Mutations in a minibinder designed against a Rhizobium/Agrobacterium nuclease

The target is a nuclease (SNase domain-containing protein) from the Rhizobium/Agrobacterium group.

Target sequence: MIGAMIICASLTAVDGDTVKCDGQNMRLLGHGVVDVRGIDTPEVGIHAKCEKERKLALIAKRHLADLIRDKRIKIEAKGIDDFDRPLVNLYLPDGREIGQILLRDGTAREWRPGSKNDWCK

Starting binder sequence: MSPLERFAELLERYPREADEFDRYLDGVFDYRRSLRDRRRAARRFARAMERFYRRYPGPEDEALAAARAIRRLLQ

A model of the two together, with the target as the first chain:
């Protein structure tokens, strides 16, 4: 079972559910279970399928960036996704898990294998 | 659908108003401002939503919920 803590000198938001740790992209699991459930945020830029998705993606990215900026974020490795990126949970210094904050604030949806999130509907 | 999703959907129909709300959101996410000033930007966003609601009657509860959701991002 994977549960190793990852050390980052530099941590930045790539989009609403992806961070870059010292050059390595990592996907937020959102306190889920690998291969069973996680979180998803809208796609940024050219991958967005509509203006609604594009706007939500920018909000989600800016929110994640704001949550992690200038904080000591604890990073827990949970697994690896289909693109060989680490699947991680991020924790604020007060112990709150960031994926749960994203769900409560409405910038992320729950995700399950086989489900399709359509941010344009 | 979350309140932020409903807000984004509503603004697809009103692109002129969307530009105005985007400017308020820039203030909400401006990390160089104090938290007090960013919260003020969120309050101004909420007031703009109230004015929008009076002008464009429709799913008003959804619009007001969106305003509250933006303020929550700073909590």
């Amino acid at each position: 079972m994977i549960g190793a803590m990852i050390i980052c000198a530099s941590l930045t938001a790539v989009d609403g559910d992806t961070v870059k740790c010292d050059g390595q992209n990592m996907r937020l699991l959102g306190h889920g279970v690998v291969d069973v459930r996680g979180i998803d945020t809208p796609e940024v830029g050219i991958h967005a399928k509509c203006e609604k998705e594009r706007k939500l993606a920018l909000i989600a990215k800016r929110h994640l960036a704001d949550l992690i900026r200038d904080k000591r974020i604890k990073i827990e490795a949970k697994g690896i996704d289909d693109f060989d990126r680490p699947l991680v949970n991020l924790y604020l210094p007060d112990g709150r898990e960031i994926g749960q904050i994203l769900l409560r604030d409405g910038t992320a949806r729950e995700w399950r294998p086989g489900s399709k999130n359509d941010w344009c509907k | 659908m979350s309140p932020l999703e409903r807000f984004a959907e509503l603004l697809e129909r009103y692109p002129r108003e969307a530009d105005e709300f985007d400017r308020y959101l820039d203030g909400v996410f401006d990390y160089r401002r104090s938290l007090r000033d960013r919260r003020r930007a969120a309050r101004r966003f909420a007031r703009a939503m109230e004015r929008f609601y009076r002008r464009y009657p429709g799913p008003e509860d959804e619009a007001l919920a969106a305003a509250r959701a933006i303020r929550r991002l700073l909590q």

All structures and outcomes described here are computed predictions, and none comes from an experiment.

Step 1. The binder mutations E9D and Y31P leave predicted binding about level with the starting design. In helix 1, the shorter D9 keeps the contact that E9 makes with target K52 and adds a salt bridge to it. The loop residue P31 lies against target R69, as Y31 does. Binder R38 now also sits near that arginine, and repulsion between the two may offset the new salt bridge. The starting design remains the running best.

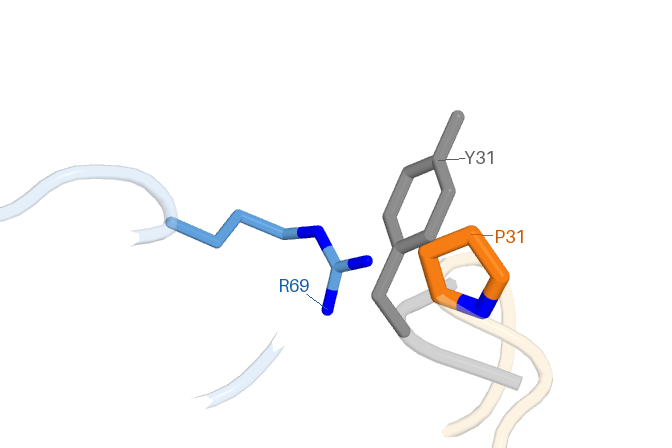
Y31P beside target R69, with the old side chain in gray, the new one in orange and the target in blue. In every panel, a dashed line is a polar contact in that particular model; the description keeps to bonds found in a majority of the models.

Step 2. A8Q with L73S makes a much poorer predicted binder. In the running best, A8 in helix 1 rests against target K52 and L56, and L73 in helix 4 against target H63 and D105. The variant cannot be placed reliably, so its contacts are unknown. Glutamine may crowd a space suited to a methyl group, and serine gives up leucine's nonpolar surface, but either mutation could be responsible.

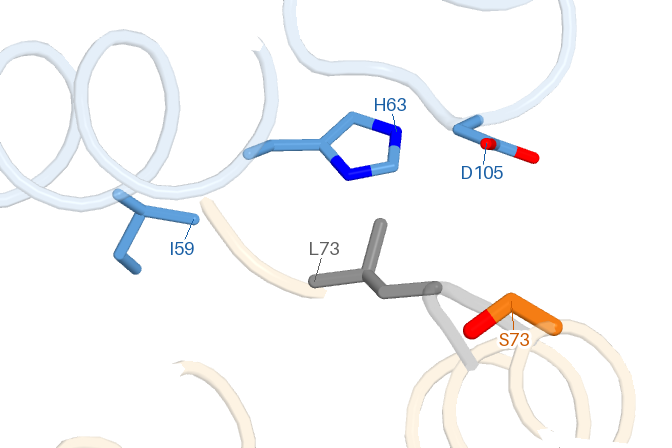
L73S overlaid on the earlier design's pose, with target I59, H63 and D105.

Step 3. Combining L4F and E12D, both in helix 1, brings a large predicted loss. Binder L4 only grazes target L56, I59, D105, G106 and T107, while E12 lies against target E51 and K52 and hydrogen-bonds to the K52 backbone. The model finds no dependable binding geometry for the variant. A phenyl ring may be too bulky at position 4, and aspartate may be too short to reach the target backbone.

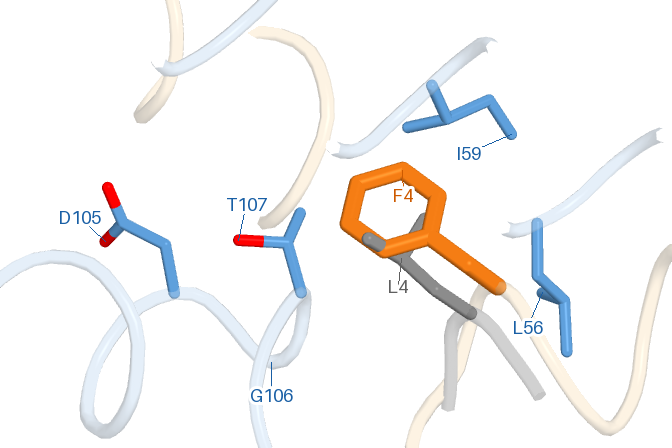
L4F among target L56, I59, D105, G106 and T107.

Step 4. D22L and R72Q together are predicted to destabilize the complex severely. Each removes the charge behind a salt bridge: binder D22 in helix 2 pairs with target K55, and binder R72 in helix 4 with target D105. Losing these pairs could explain why the variant has no well-defined position on the target, although their separate contributions are unknown.

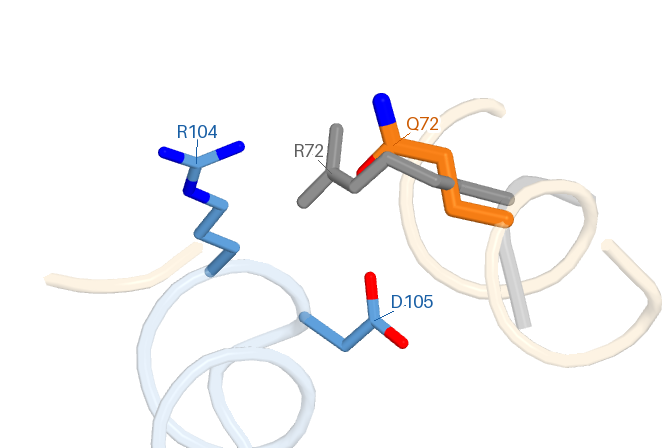
R72Q superimposed on the earlier design's pose, near target R104 and D105.

Step 5. With E12L alone, the modelled interaction gets much weaker. Leucine offers nonpolar surface, but its side chain cannot replace the hydrogen bond from E12 to the backbone of target K52. The variant's placement is uncertain, which suggests that this polar contact helps to locate helix 1.

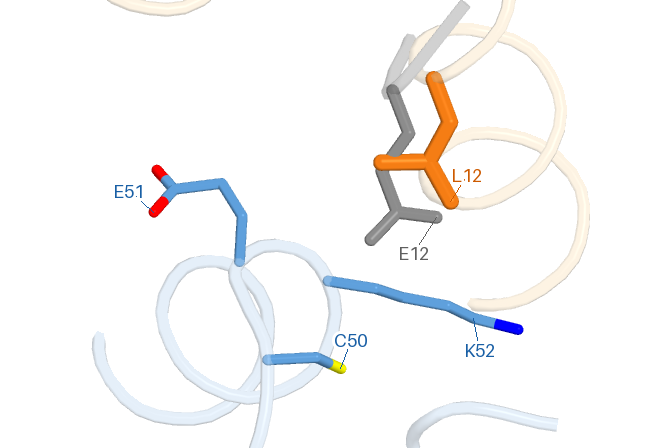
E12L with target C50, E51 and K52.

Step 6. E12D on its own gives a poorer predicted binder, again without a reliable bound arrangement. Aspartate keeps the charge but is one methylene shorter, so reach toward target E51 and K52 appears to matter. The loss is milder than with leucine, perhaps because the carboxylate remains. It is also milder than in step 3, which implies that L4F adds harm in that pair.

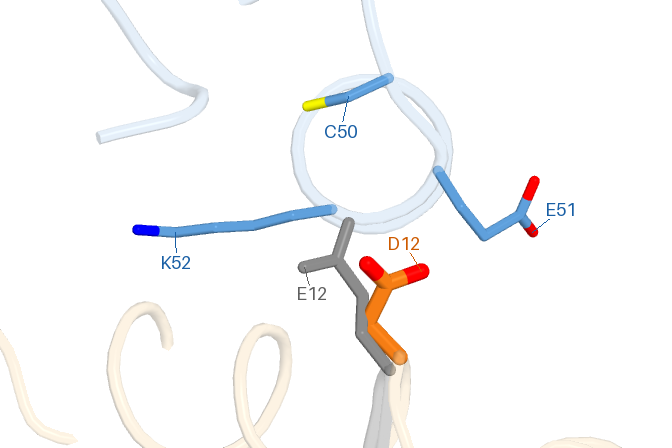
E12D with target C50, E51 and K52.

Step 7. L74M in helix 4 makes the design far less likely to bind, by the model. Binder L74 only brushes target D66, and the variant yields no trustworthy contacts to compare. So slight a contact does not explain so large a loss.

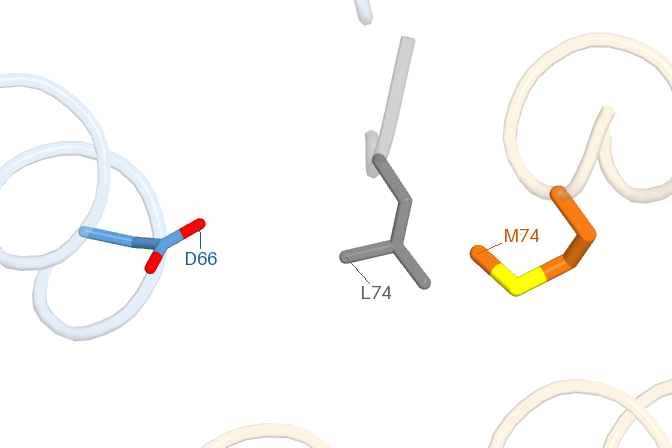
L74M laid onto the earlier design's pose, beside target D66.

Step 8. The pair D22R and D37E produces a large predicted loss. Arginine at binder position 22 would face target K55 with a like charge where aspartate forms a salt bridge, and the model no longer settles on a binding geometry. Binder D37 in helix 3 has no persistent target contact. The charge reversal is therefore the likelier cause, in keeping with step 4, though it is not tested alone.

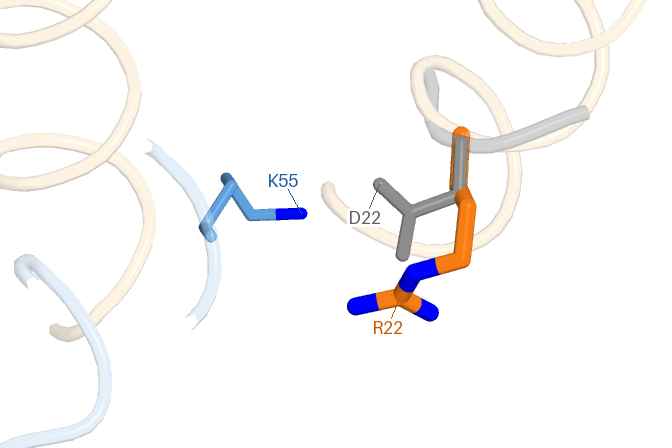
D22R overlaid on the earlier design's pose, with target K55.

Step 9. A8E is predicted to destabilize the complex strongly. The alanine fits against target K52 and L56, and although glutamate might be expected to pair with a nearby lysine, the variant cannot be positioned with confidence. Limited room at binder position 8 would account for both this result and the one involving glutamine in step 2.

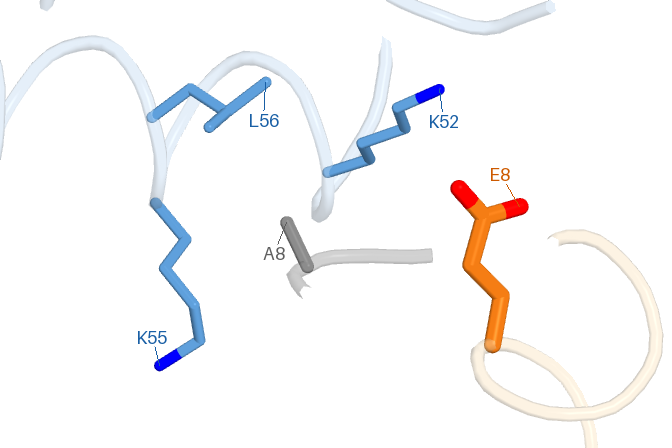
A8E superimposed on the earlier design's pose, with target K52, K55 and L56.

Step 10. When E5I and F29Y are introduced, the modelled interaction becomes far weaker. Binder E5 in helix 1 forms a salt bridge with target R109 and touches target L56 and W119, while F29 in helix 2 lies across target I59, R62 and H63. Isoleucine cannot keep the salt bridge, and tyrosine's hydroxyl may be poorly accommodated. The variant's bound structure is uncertain, and the two effects cannot be separated.

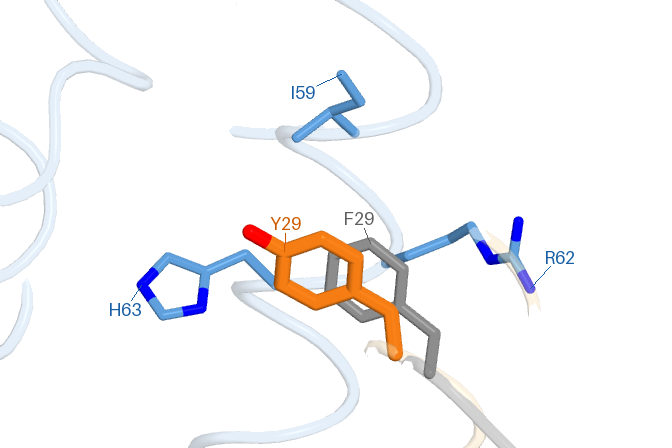
F29Y laid onto the earlier design's pose, with target I59, R62 and H63.

Step 11. L11M in helix 1 makes a much better predicted binder. L11 has no lasting contact with the target, whereas M11 lies against target K55, and binder A8 now touches that lysine too. The longer, unbranched methionine can probably reach the hydrocarbon part of the lysine while leaving its charged tip available to binder D22. The L11M design becomes the running best.

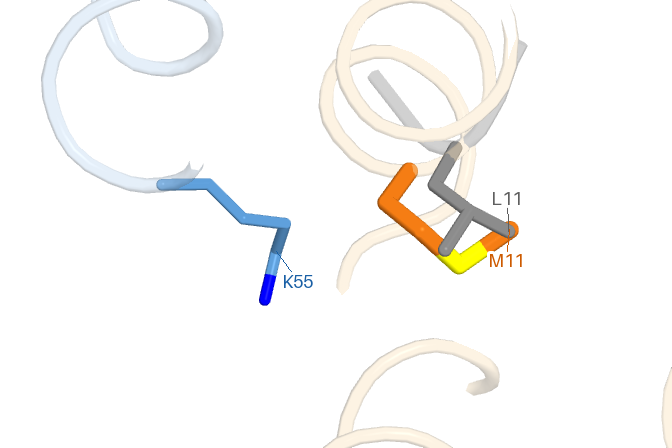
L11M beside target K55.

Step 12. Adding S2N and F7Y yields a predicted gain. Binder S2, in the N-terminal loop, hydrogen-bonds to the backbone of target G106 in the starting design but only skims it in the running best. N2 restores that bond and sits against the glycine, plausibly because its amide reaches farther. In helix 1, F7 grazes target K55 and I59, and Y7 grazes only I59. The contacts of binder E5 with target W119 and binder A8 with target K55 are lost. The new hydrogen bond may explain the gain, but neither mutation is isolated. Both join L11M in the running best.

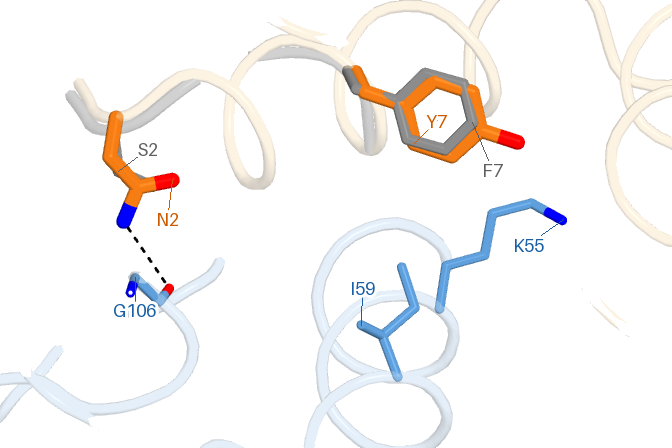
S2N and F7Y with target K55, I59 and G106.

Step 13. E5D with L74M leaves the design much less likely to bind, by the model. In the running best, E5 touches target L56 and pairs with target R109, and L74 has only marginal contact with target D66. The variant has no dependable placement. Aspartate may be too short for the salt bridge, but L74M causes a large loss alone in step 7, so the effect of E5D is unresolved.

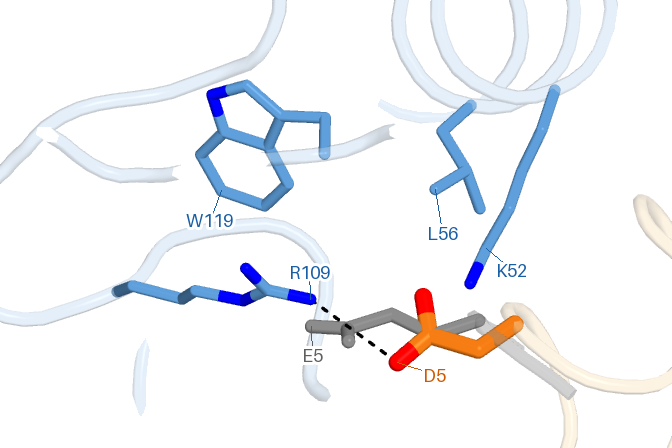
E5D with target K52, L56, R109 and W119.

Step 14. L64R in helix 4 leaves the modelled interaction essentially unchanged. Neither side chain makes sustained contact with the target, which probably explains why a switch from nonpolar to charged is tolerated. The mutation is not carried forward.

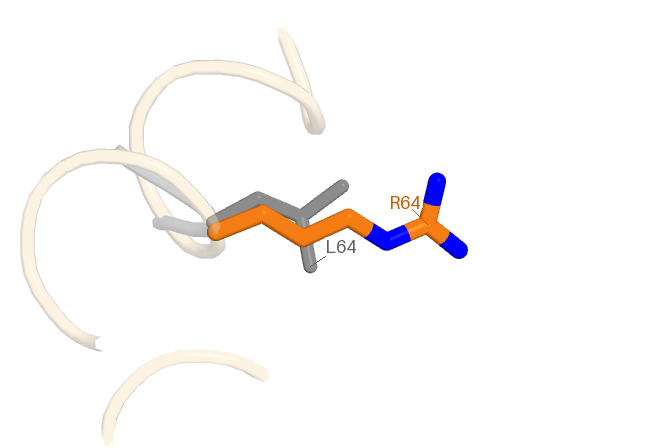
L64R, with no target residue close enough to be drawn.

Step 15. M1E, in the N-terminal loop, results in a large predicted loss. M1 rests against target K52 in the running best, whereas E1 keeps no regular contact with the target. Binder E5 gains a salt bridge to K52, but this does not compensate. As at position 11, methionine may be useful because it covers the nonpolar part of a lysine side chain.

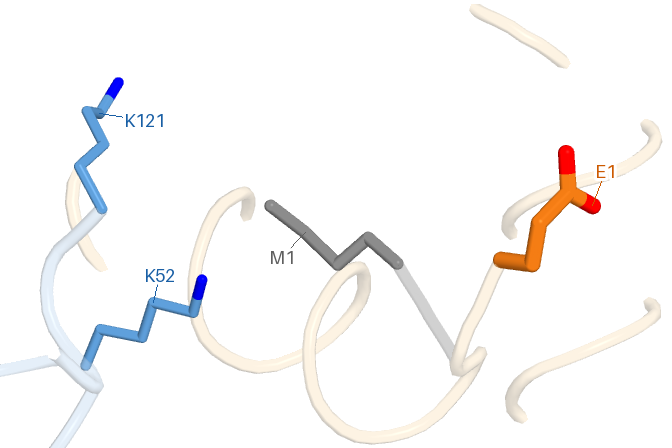
M1E with target K52 and K121.

Step 16. N2S combined with E12Y gives a far poorer predicted binder. Serine loses the hydrogen bond to target G106 and hardly reaches it. In the running best, E12 lies against target E51 and K52 and hydrogen-bonds to the backbone of both, while Y12 retains only the packing against E51. Binder E5 regains contact with target W119. The missing hydrogen bonds are a plausible cause, consistent with steps 5, 6 and 12, although each mutation's share is unknown.

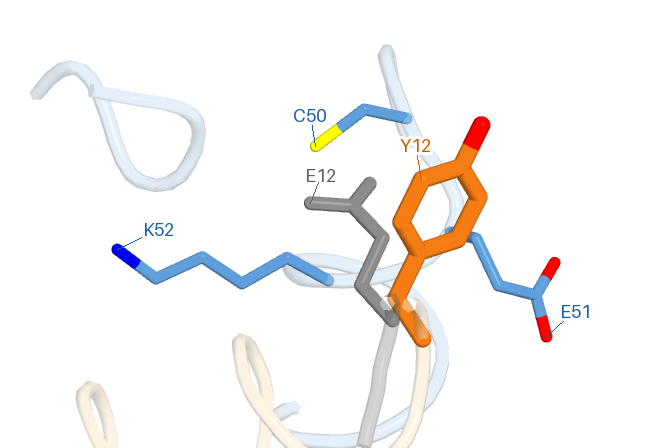
E12Y with target C50, E51 and K52.

The best design overall is that of step 12, carrying S2N, F7Y and L11M. It is a much better predicted binder than the starting design, and its interface is modelled with confidence.

Final binder sequence: MNPLERYAELMERYPREADEFDRYLDGVFDYRRSLRDRRRAARRFARAMERFYRRYPGPEDEALAAARAIRRLLQ

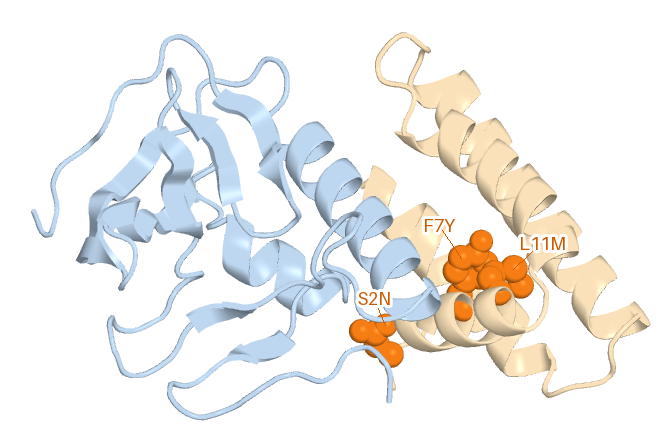
The whole final complex, with the target in pale blue, the binder in pale orange and the side chains that differ from the start as orange spheres.

The predictions favor a binder that meets target K52, K55 and L56 with closely fitted nonpolar side chains: methionine at binder positions 1 and 11, and a small alanine at 8. They also favor polar groups that reach the target backbone, most clearly glutamate at 12 for target E51 and K52. Asparagine at 2 plays the same role for target G106, though its gain is seen only alongside F7Y.

The modelled interface also relies on complementary charges. Binder E5, D22 and D26 pair with target R109, K55 and R62, respectively, binder R38 pairs with target D66, and binder R72 lies against target D105. Large nonpolar side chains at binder positions 29 and 73 cover target H63. Support for these positions is less direct, since they are changed only in pairs or not at all.

The predictions argue against shortening E12 or removing its carboxylate, putting glutamate at position 1 or 8 merely because a target lysine is close, and probably enlarging L4 or disrupting the salt bridges. They also favor keeping leucine at binder position 74, where even a conservative mutation is costly despite little contact with the target.